Researcher: How does a small helical protein grip a surface where greasy loop residues lie among charges, next to strands that mix aromatic rings with polar groups? That is the problem posed by this site on NADH-quinone oxidoreductase subunit C from Bacillales.

The target sequence is MEEHVQLTPLERYVTRIGEKFGESAIENAYINELAKHVPTLVIQKEQWKEVARFLKEDESLHFEYLSNLHGIDYEDRMEMYYHFYSYKHRQNLAVKIVLPRENPSVCSVAEIWGGADWSERETYDLLGIHFAGHPNLTRIMLPDDWVGYPLRKDYVEYDEEV

The starting binder, a 92-residue minibinder, is GIFDKFAKQVEKNLEILKNTEDDKEKAKLLIELEISYYEMKKLAKTEEEKKIYRKLIREYLKDGKKTIDPNPEEISYLYEEVNREIGEKLNQ

Computed backbone of the complex, before any changes:
Amino acid sequence: MEEHVQLTPLERYVTRIGEKFGESAIENAYINELAKHVPTLVIQKEQWKEVARFLKEDESLHFEYLSNLHGIDYEDRMEMYYHFYSYKHRQNLAVKIVLPRENPSVCSVAEIWGGADWSERETYDLLGIHFAGHPNLTRIMLPDDWVGYPLRKDYVEYDEEV
Amino acid sequence: GIFDKFAKQVEKNLEILKNTEDDKEKAKLLIELEISYYEMKKLAKTEEEKKIYRKLIREYLKDGKKTIDPNPEEISYLYEEVNREIGEKLNQ
Repeated sequence: MEEHVQLTPLERYVTRIGEKFGESAIENAYINELAKHVPTLVIQKEQWKEVARFLKEDESLHFEYLSNLHGIDYEDRMEMYYHFYSYKHRQNLAVKIVLPRENPSVCSVAEIWGGADWSERETYDLLGIHFAGHPNLTRIMLPDDWVGYPLRKDYVEYDEEV
Repeated sequence: GIFDKFAKQVEKNLEILKNTEDDKEKAKLLIELEISYYEMKKLAKTEEEKKIYRKLIREYLKDGKKTIDPNPEEISYLYEEVNREIGEKLNQ
């Protein structure tokens, strides 16, 4: 007789997303001990936009709030990292999307969460990750004619034009 | 003018950032810097203002882009925490 009938939040997310998109949509699932034990899913980039829409629209998930997104340069790859919260269910979720370092691109979620608009532009401006479908993906911090993406780990300090 | 206000704020925040060891305070400073640079980009009209803006961008790239933490996932959590604190304050 099983005594642990209720699923953890992470198990529930994995089950629900797997039912909708298949198990291959989830590349990994873990509890992030370094980030206050937030349940974390690694989602296949090709399915990200549809999974993202499902995260917001599914009644059992219902992640109304995207609290932060951040790009990370690991030299051999890029990653996107998203933090979500469901006020309805009082549950959090982090999502990670692994990108190739050469020509990194992922679907924009700005039409799903308006708060992503600014943060995707920031990520593009500083890291050079492209967000397919973003309505206005232009630089916000650096001059428009600036060459390169300064948060990349291989970026050379700009002072060649003395 | 308004441009000069943001330029002085950037100079001040870059100096504070150099001397800040707390990662959460670094995250707050970086958010404020990004906003200030966005405003300066929009406001710079004269060649003198454009030169100041570009000079401060170069200072940011030398000083402000230093890694806050070698664990980028932990850094992302700090930004989420700062954003949540802003939301709690507004809900008071």

Modeller: Every structure here, and every verdict on whether binding rises, falls or holds, comes from computation rather than measurement. Each mutant is compared with the running best, initially the starting design.

Researcher: The binder's K65, in helix 3, rests against target L151. True or false: K65D is predicted to outperform the running best.

Modeller: False, it is predicted to underperform badly. D65 finds no steady partner, the binder shifts, and its helix 4 loses contacts with target I72, Y30 and N32. Aspartate probably lacks the long hydrocarbon stem that lets lysine lie against leucine, and the charge reversal may also hurt.

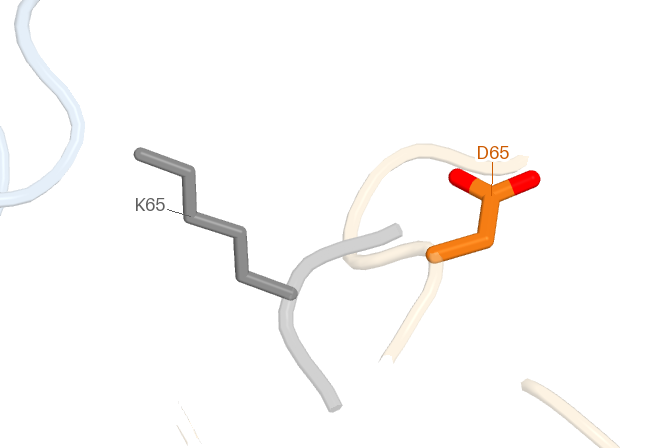
K65D, with the old binder laid onto the new pose, shows the old side chain in gray and the new in orange, with no target residue (otherwise blue) near enough to draw. Dashes in these pictures mark polar contacts in a single prediction; the text follows the consensus of the predictions, so the two can differ.

Researcher: Binder Y38, in helix 2, lies against target W118 and I140. Which direction does predicted affinity move with Y38E?

Modeller: Downward. E38 still touches both and even hydrogen-bonds to W118. The likely trouble is the cost of stripping water from a carboxylate to place it against hydrophobic side chains.

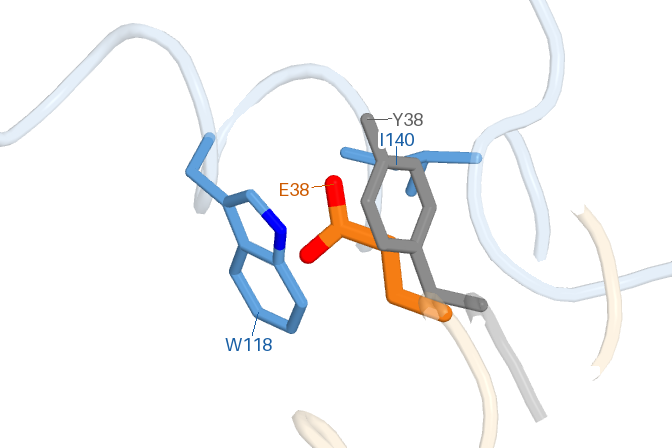
Y38E is shown with target W118 and I140.

Researcher: Binder E73, in helix 4, hydrogen-bonds to target Y30 and N32, touches Y81 and forms a salt bridge with K96. Does E73D compromise predicted recognition?

Modeller: No, it is essentially unaffected. D73 gives up Y30 but keeps the other partners, so a shorter acid seems sufficient. The starting design remains the running best.

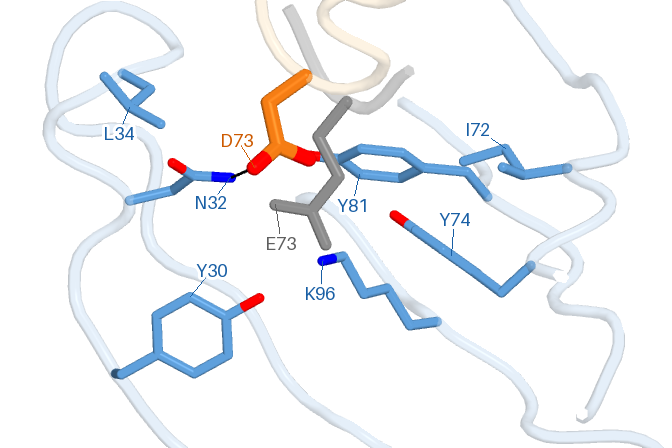
E73D is shown with target residues including Y30, N32, Y81 and K96.

Researcher: Binder S76, also in helix 4, hydrogen-bonds to target N68 and touches Y81. Estimate whether S76L improves, impairs or maintains binding.

Modeller: It likely maintains it, by prediction. L76 trades those contacts for packing against target H70, which may offset the lost hydrogen bonding. Serine stays.

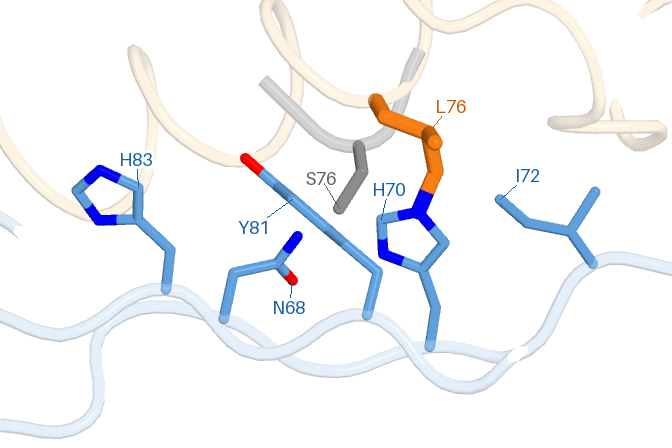
S76L is shown with target residues including N68, H70 and Y81.

Researcher: In helix 3, binder I57 nestles against target M141, L142 and W146. Is I57L a stronger or weaker binder in the model?

Modeller: Weaker. L57 keeps M141 and L142 but no longer reaches W146. The two side chains are isomers, so the position of the branch probably matters to the fit against this loop.

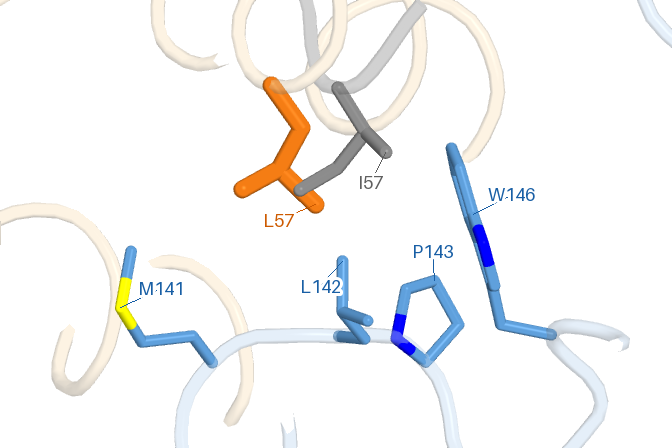
I57L is shown with target M141, L142, P143 and W146.

Researcher: Binder E80, in helix 4, sits against target S67 and H83. True or false: E80H is expected to outperform the running best.

Modeller: True, it is predicted to win by a wide margin. H80 keeps both contacts and adds a hydrogen bond to S67. Elsewhere, binder D69 pairs with target K153, and binder E73 switches a hydrogen bond from target Y30 to Y74. A compact polar ring plausibly suits this spot better than an acid with no salt bridge. E80H is carried forward.

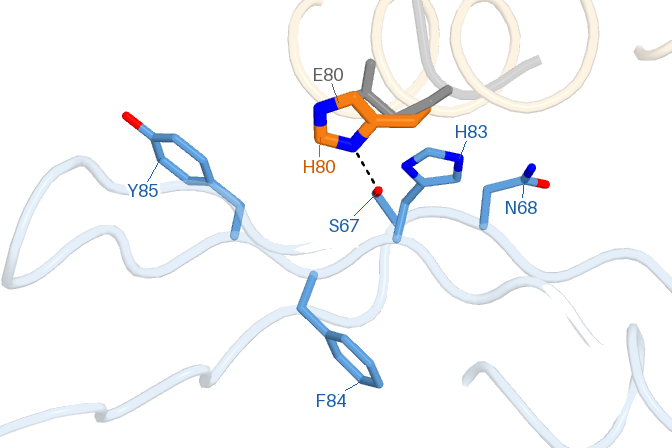
E80H is shown with target residues including S67, H83 and Y85.

Researcher: Binder E73 now hydrogen-bonds to target N32 and Y74 and retains Y81 and K96, though it lies near the like-charged target E79. Which way does modelled affinity move with E73M?

Modeller: Sharply downward. M73 keeps only the packing against Y81. Since aspartate was tolerated, the carboxylate's hydrogen bonding and salt bridge appear to be worth more than any relief from repulsion.

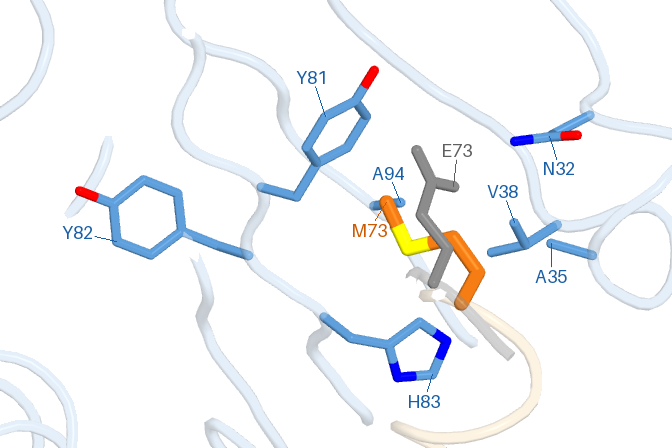
E73M, with the old binder laid onto the new pose, is shown with target residues including N32, Y81 and H83.

Researcher: Binder H80 hydrogen-bonds to target S67 and leans on H83. Does H80Y compromise predicted recognition?

Modeller: Yes, severely. Y80 still touches both and reaches target Y85, but the hydrogen bond disappears. Neither glutamate nor tyrosine makes that bond, which suggests that histidine's size and nitrogen placement matter more than simply having a ring.

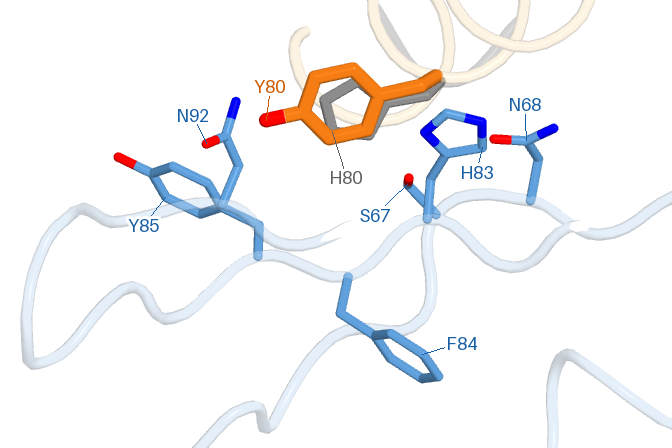
H80Y is shown with target residues including S67, H83 and Y85.

Researcher: Further along helix 4, binder N83 hydrogen-bonds to the backbone of target S67, and through its own backbone to target Y65. Would you estimate that N83I improves, impairs or maintains binding?

Modeller: The prediction is that it impairs binding greatly. I83 presses against target S67 and N68, with both hydrogen bonds gone. A branched, nonpolar side chain is probably a poor neighbour for these polar groups.

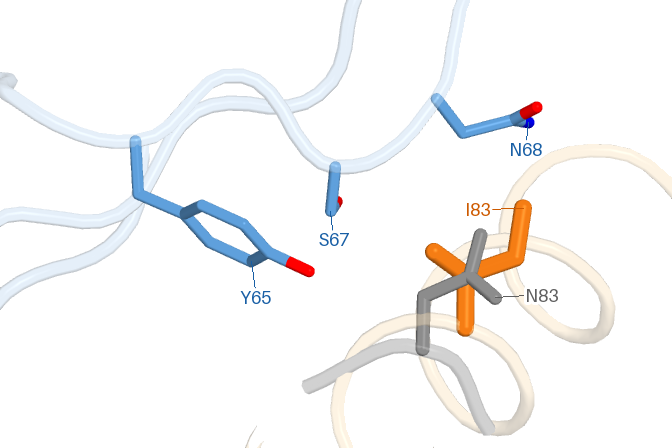
N83I is shown with target Y65, S67 and N68.

Researcher: Binder G64, in helix 3, has no lasting contact with the target. Is G64K predicted to be stronger or weaker than the running best?

Modeller: Stronger. K64 forms a salt bridge with target E122 and lies against L151, while binder L61 picks up target L126. Lysine may fill a gap, and it generally favors a helix more than glycine does. G64K joins E80H in the running best.

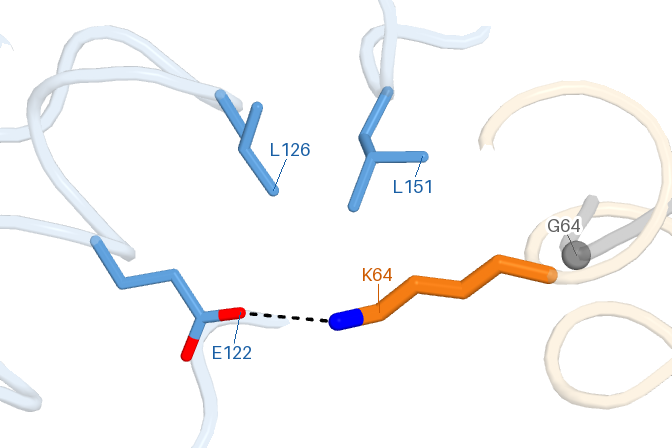
G64K is shown with target E122, L126 and L151.

Researcher: Binder I35, in helix 2, likewise has no steady target partner. True or false: I35A would outperform the running best in the model.

Modeller: False, the two are predicted to tie. A35 also stays clear of the target, so this position seems to contribute little to the interface. Isoleucine stays.

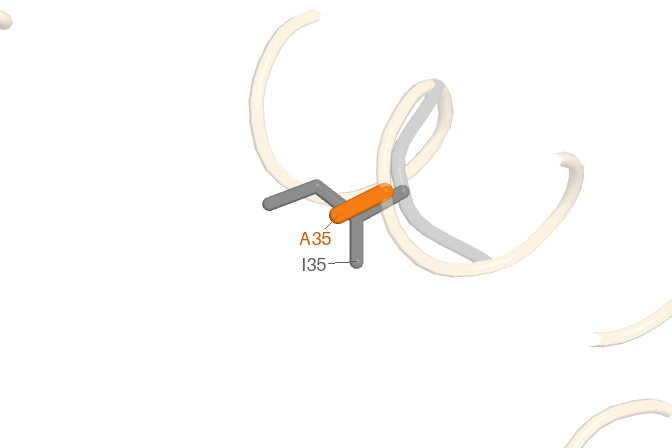
I35A is shown with no target residue close enough to draw.

Researcher: Binder Y60, in helix 3, covers target M141. Where does predicted affinity go with Y60R?

Modeller: Downward. R60 settles on no partner, and binder I57 loses touch with target W146. An aromatic face is likely a better cover for methionine than a flexible, charged side chain.

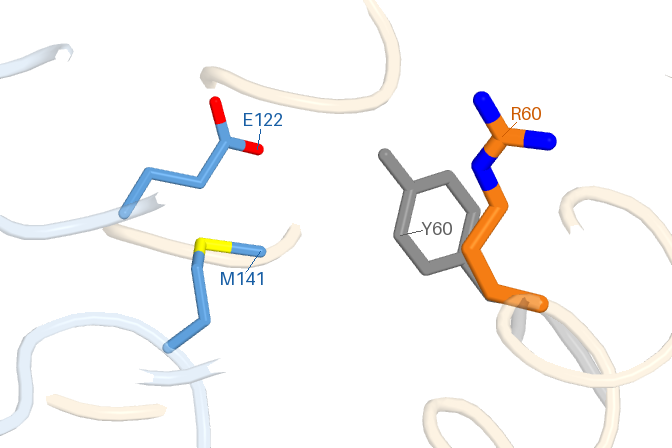
Y60R is shown with target E122 and M141.

Researcher: Binder N83 still has its hydrogen bonds to target Y65 and S67. Does N83Q compromise recognition in the prediction?

Modeller: No, it is about unchanged. Q83 keeps the backbone bond to Y65 but loses the one to S67, so that bond seems dispensable. Set beside isoleucine, this suggests that the position needs a polar side chain without branching near the backbone. Asparagine stays.

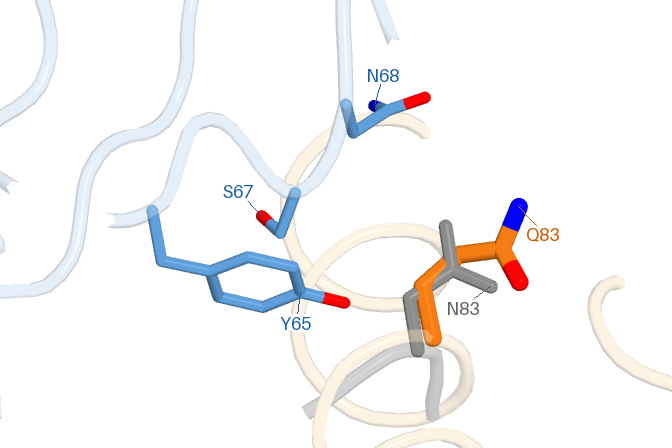
N83Q is shown with target Y65, S67 and N68.

Researcher: Binder L61, in helix 3, fits against target L126 and P150. What is your estimate for L61P: improved, impaired or maintained binding?

Modeller: Heavily impaired, according to the model. P61 holds no steady contact, and binder Y37, Y38 and K41 in helix 2 lose packing against target I140 or M141. Proline removes the leucine's bulk and cannot donate a backbone hydrogen bond, so it probably disturbs the helix as well.

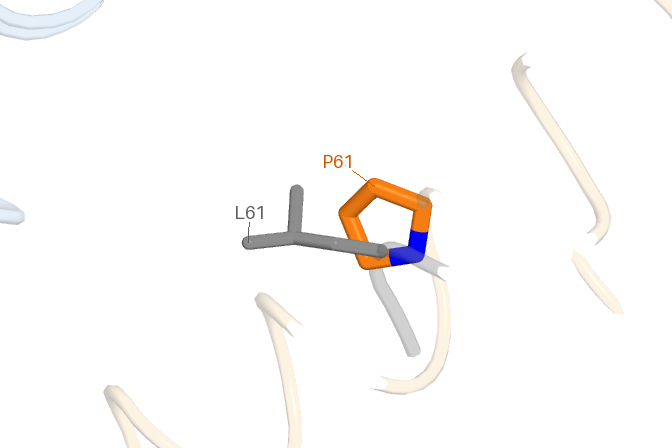
L61P is shown with the old binder laid onto the new pose and no target residue near enough to draw.

Researcher: Binder R54, in helix 3, forms salt bridges with target D145 and D159 and touches P143 and W146. Is R54K expected to bind more strongly or more weakly?

Modeller: Neither, it is predicted to be about on par. K54 keeps only W146, and binder I57 loses its own contact with that tryptophan. The contacts don't explain the tie, and they caution against blaming the I57L result on W146 alone. Arginine stays.

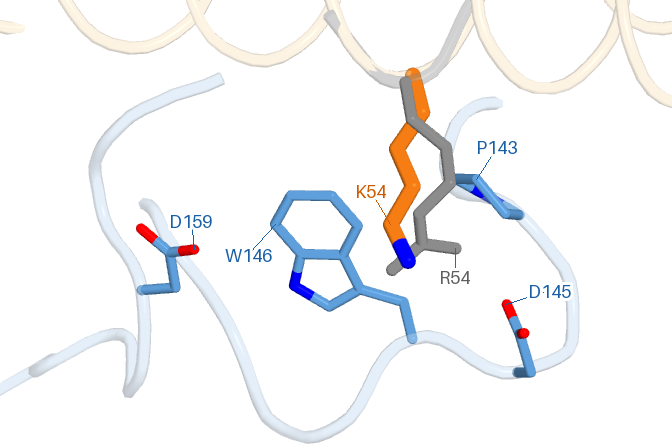
R54K is shown with target P143, D145, W146 and D159.

Researcher: Binder K64 pairs with target E122 and rests on L151. True or false: K64Y is predicted to beat the running best.

Modeller: False, the model has them level. Y64 loses the salt bridge but keeps L151. The gain over glycine may therefore owe more to occupying this space, or steadying the helix, than to charge. Lysine stays.

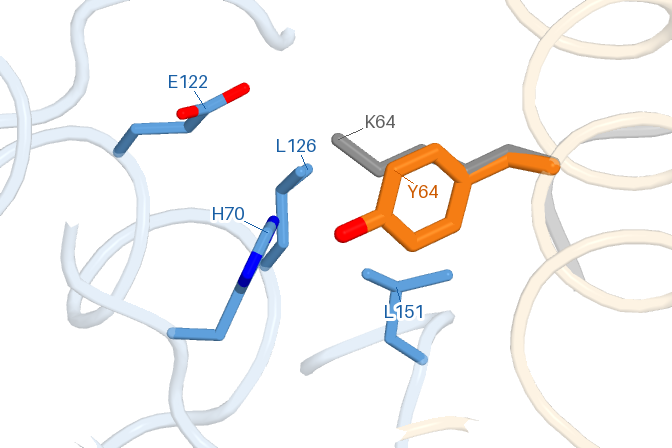
K64Y is shown with target H70, E122, L126 and L151.

Researcher: Binder Y38 still lies against target W118 and I140. Which direction does computed affinity move with Y38V?

Modeller: Nowhere, it stays roughly put. V38 touches both, and binder E34 and I57 gain contact with target M141. Given the result with glutamate, hydrophobic character seems to count here more than size or aromaticity. Tyrosine stays.

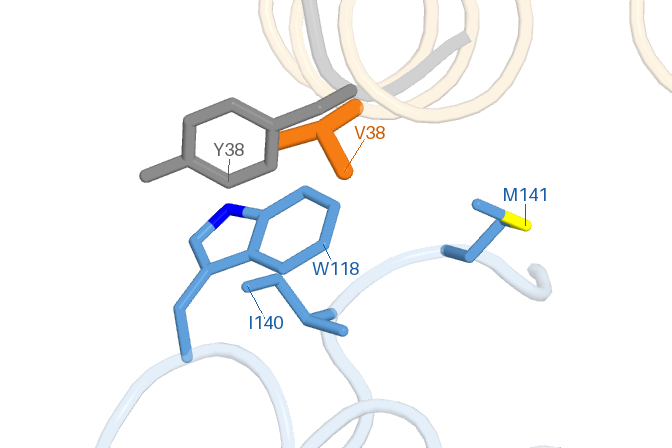
Y38V is shown with target W118, I140 and M141.

Researcher: Binder R84, in helix 4, lies across target Y65 and Y85. Does R84L compromise modelled recognition?

Modeller: No, it is much the same. L84 keeps both tyrosines and adds target Y87 without a clear benefit. Arginine probably serves here mainly as a packing surface, which leucine can also supply. The mutation is not kept.

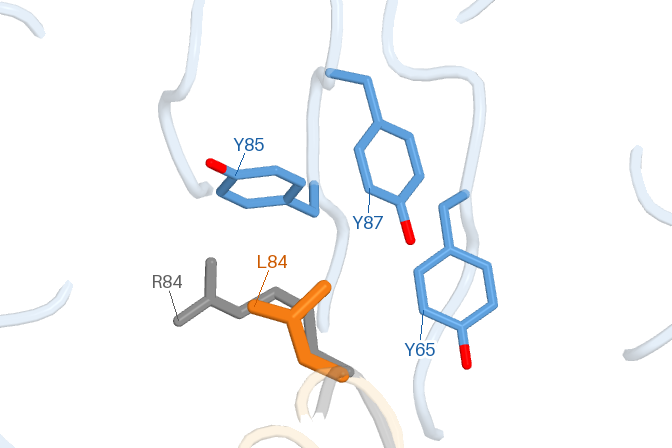
R84L is shown with target Y65, Y85 and Y87.

Researcher: Which design comes out best overall?

Modeller: The one carrying G64K+E80H, which is predicted to bind far better than the start, with a confidently modelled interface.

Its sequence is GIFDKFAKQVEKNLEILKNTEDDKEKAKLLIELEISYYEMKKLAKTEEEKKIYRKLIREYLKDKKKTIDPNPEEISYLYHEVNREIGEKLNQ

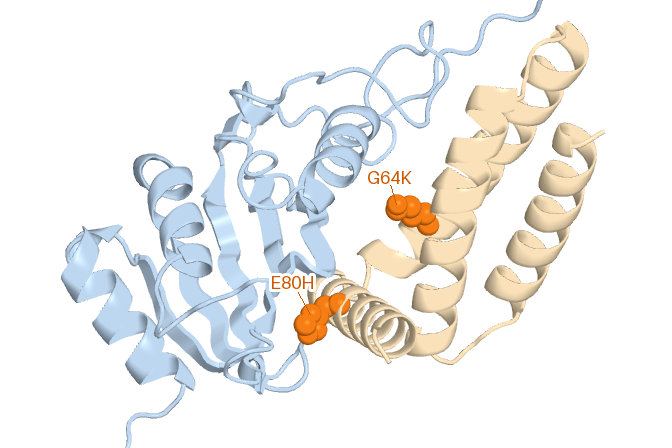
The final complex is shown with the target in pale blue, the binder in pale orange and the side chains changed by G64K+E80H as orange spheres.

Researcher: What does this target want from a binder?

Modeller: The predictions favor hydrophobic cover from helices 2 and 3, with precise polar contacts from helix 4. Against the target's W118 and its loop residues from I140 to L151, they favor tyrosine or valine at binder position 38, isoleucine at 57, tyrosine at 60 and leucine at 61. Binder position 64 does better with lysine or tyrosine than with glycine, and 65 with lysine than with aspartate.

On the target's strands, they favor an acid at binder position 73 facing target N32 and K96, histidine at 80 to hydrogen-bond with target S67, and an amide at 83. Binder positions 35, 54, 76 and 84 each tolerate the one substitution tried.

The predictions argue against glutamate at binder position 38 or arginine at 60, where the target is greasy, and against nonpolar replacements at 73 and 83, where it is polar. They also disfavor proline within helix 3, and even seemingly mild swaps such as leucine at 57 or tyrosine at 80.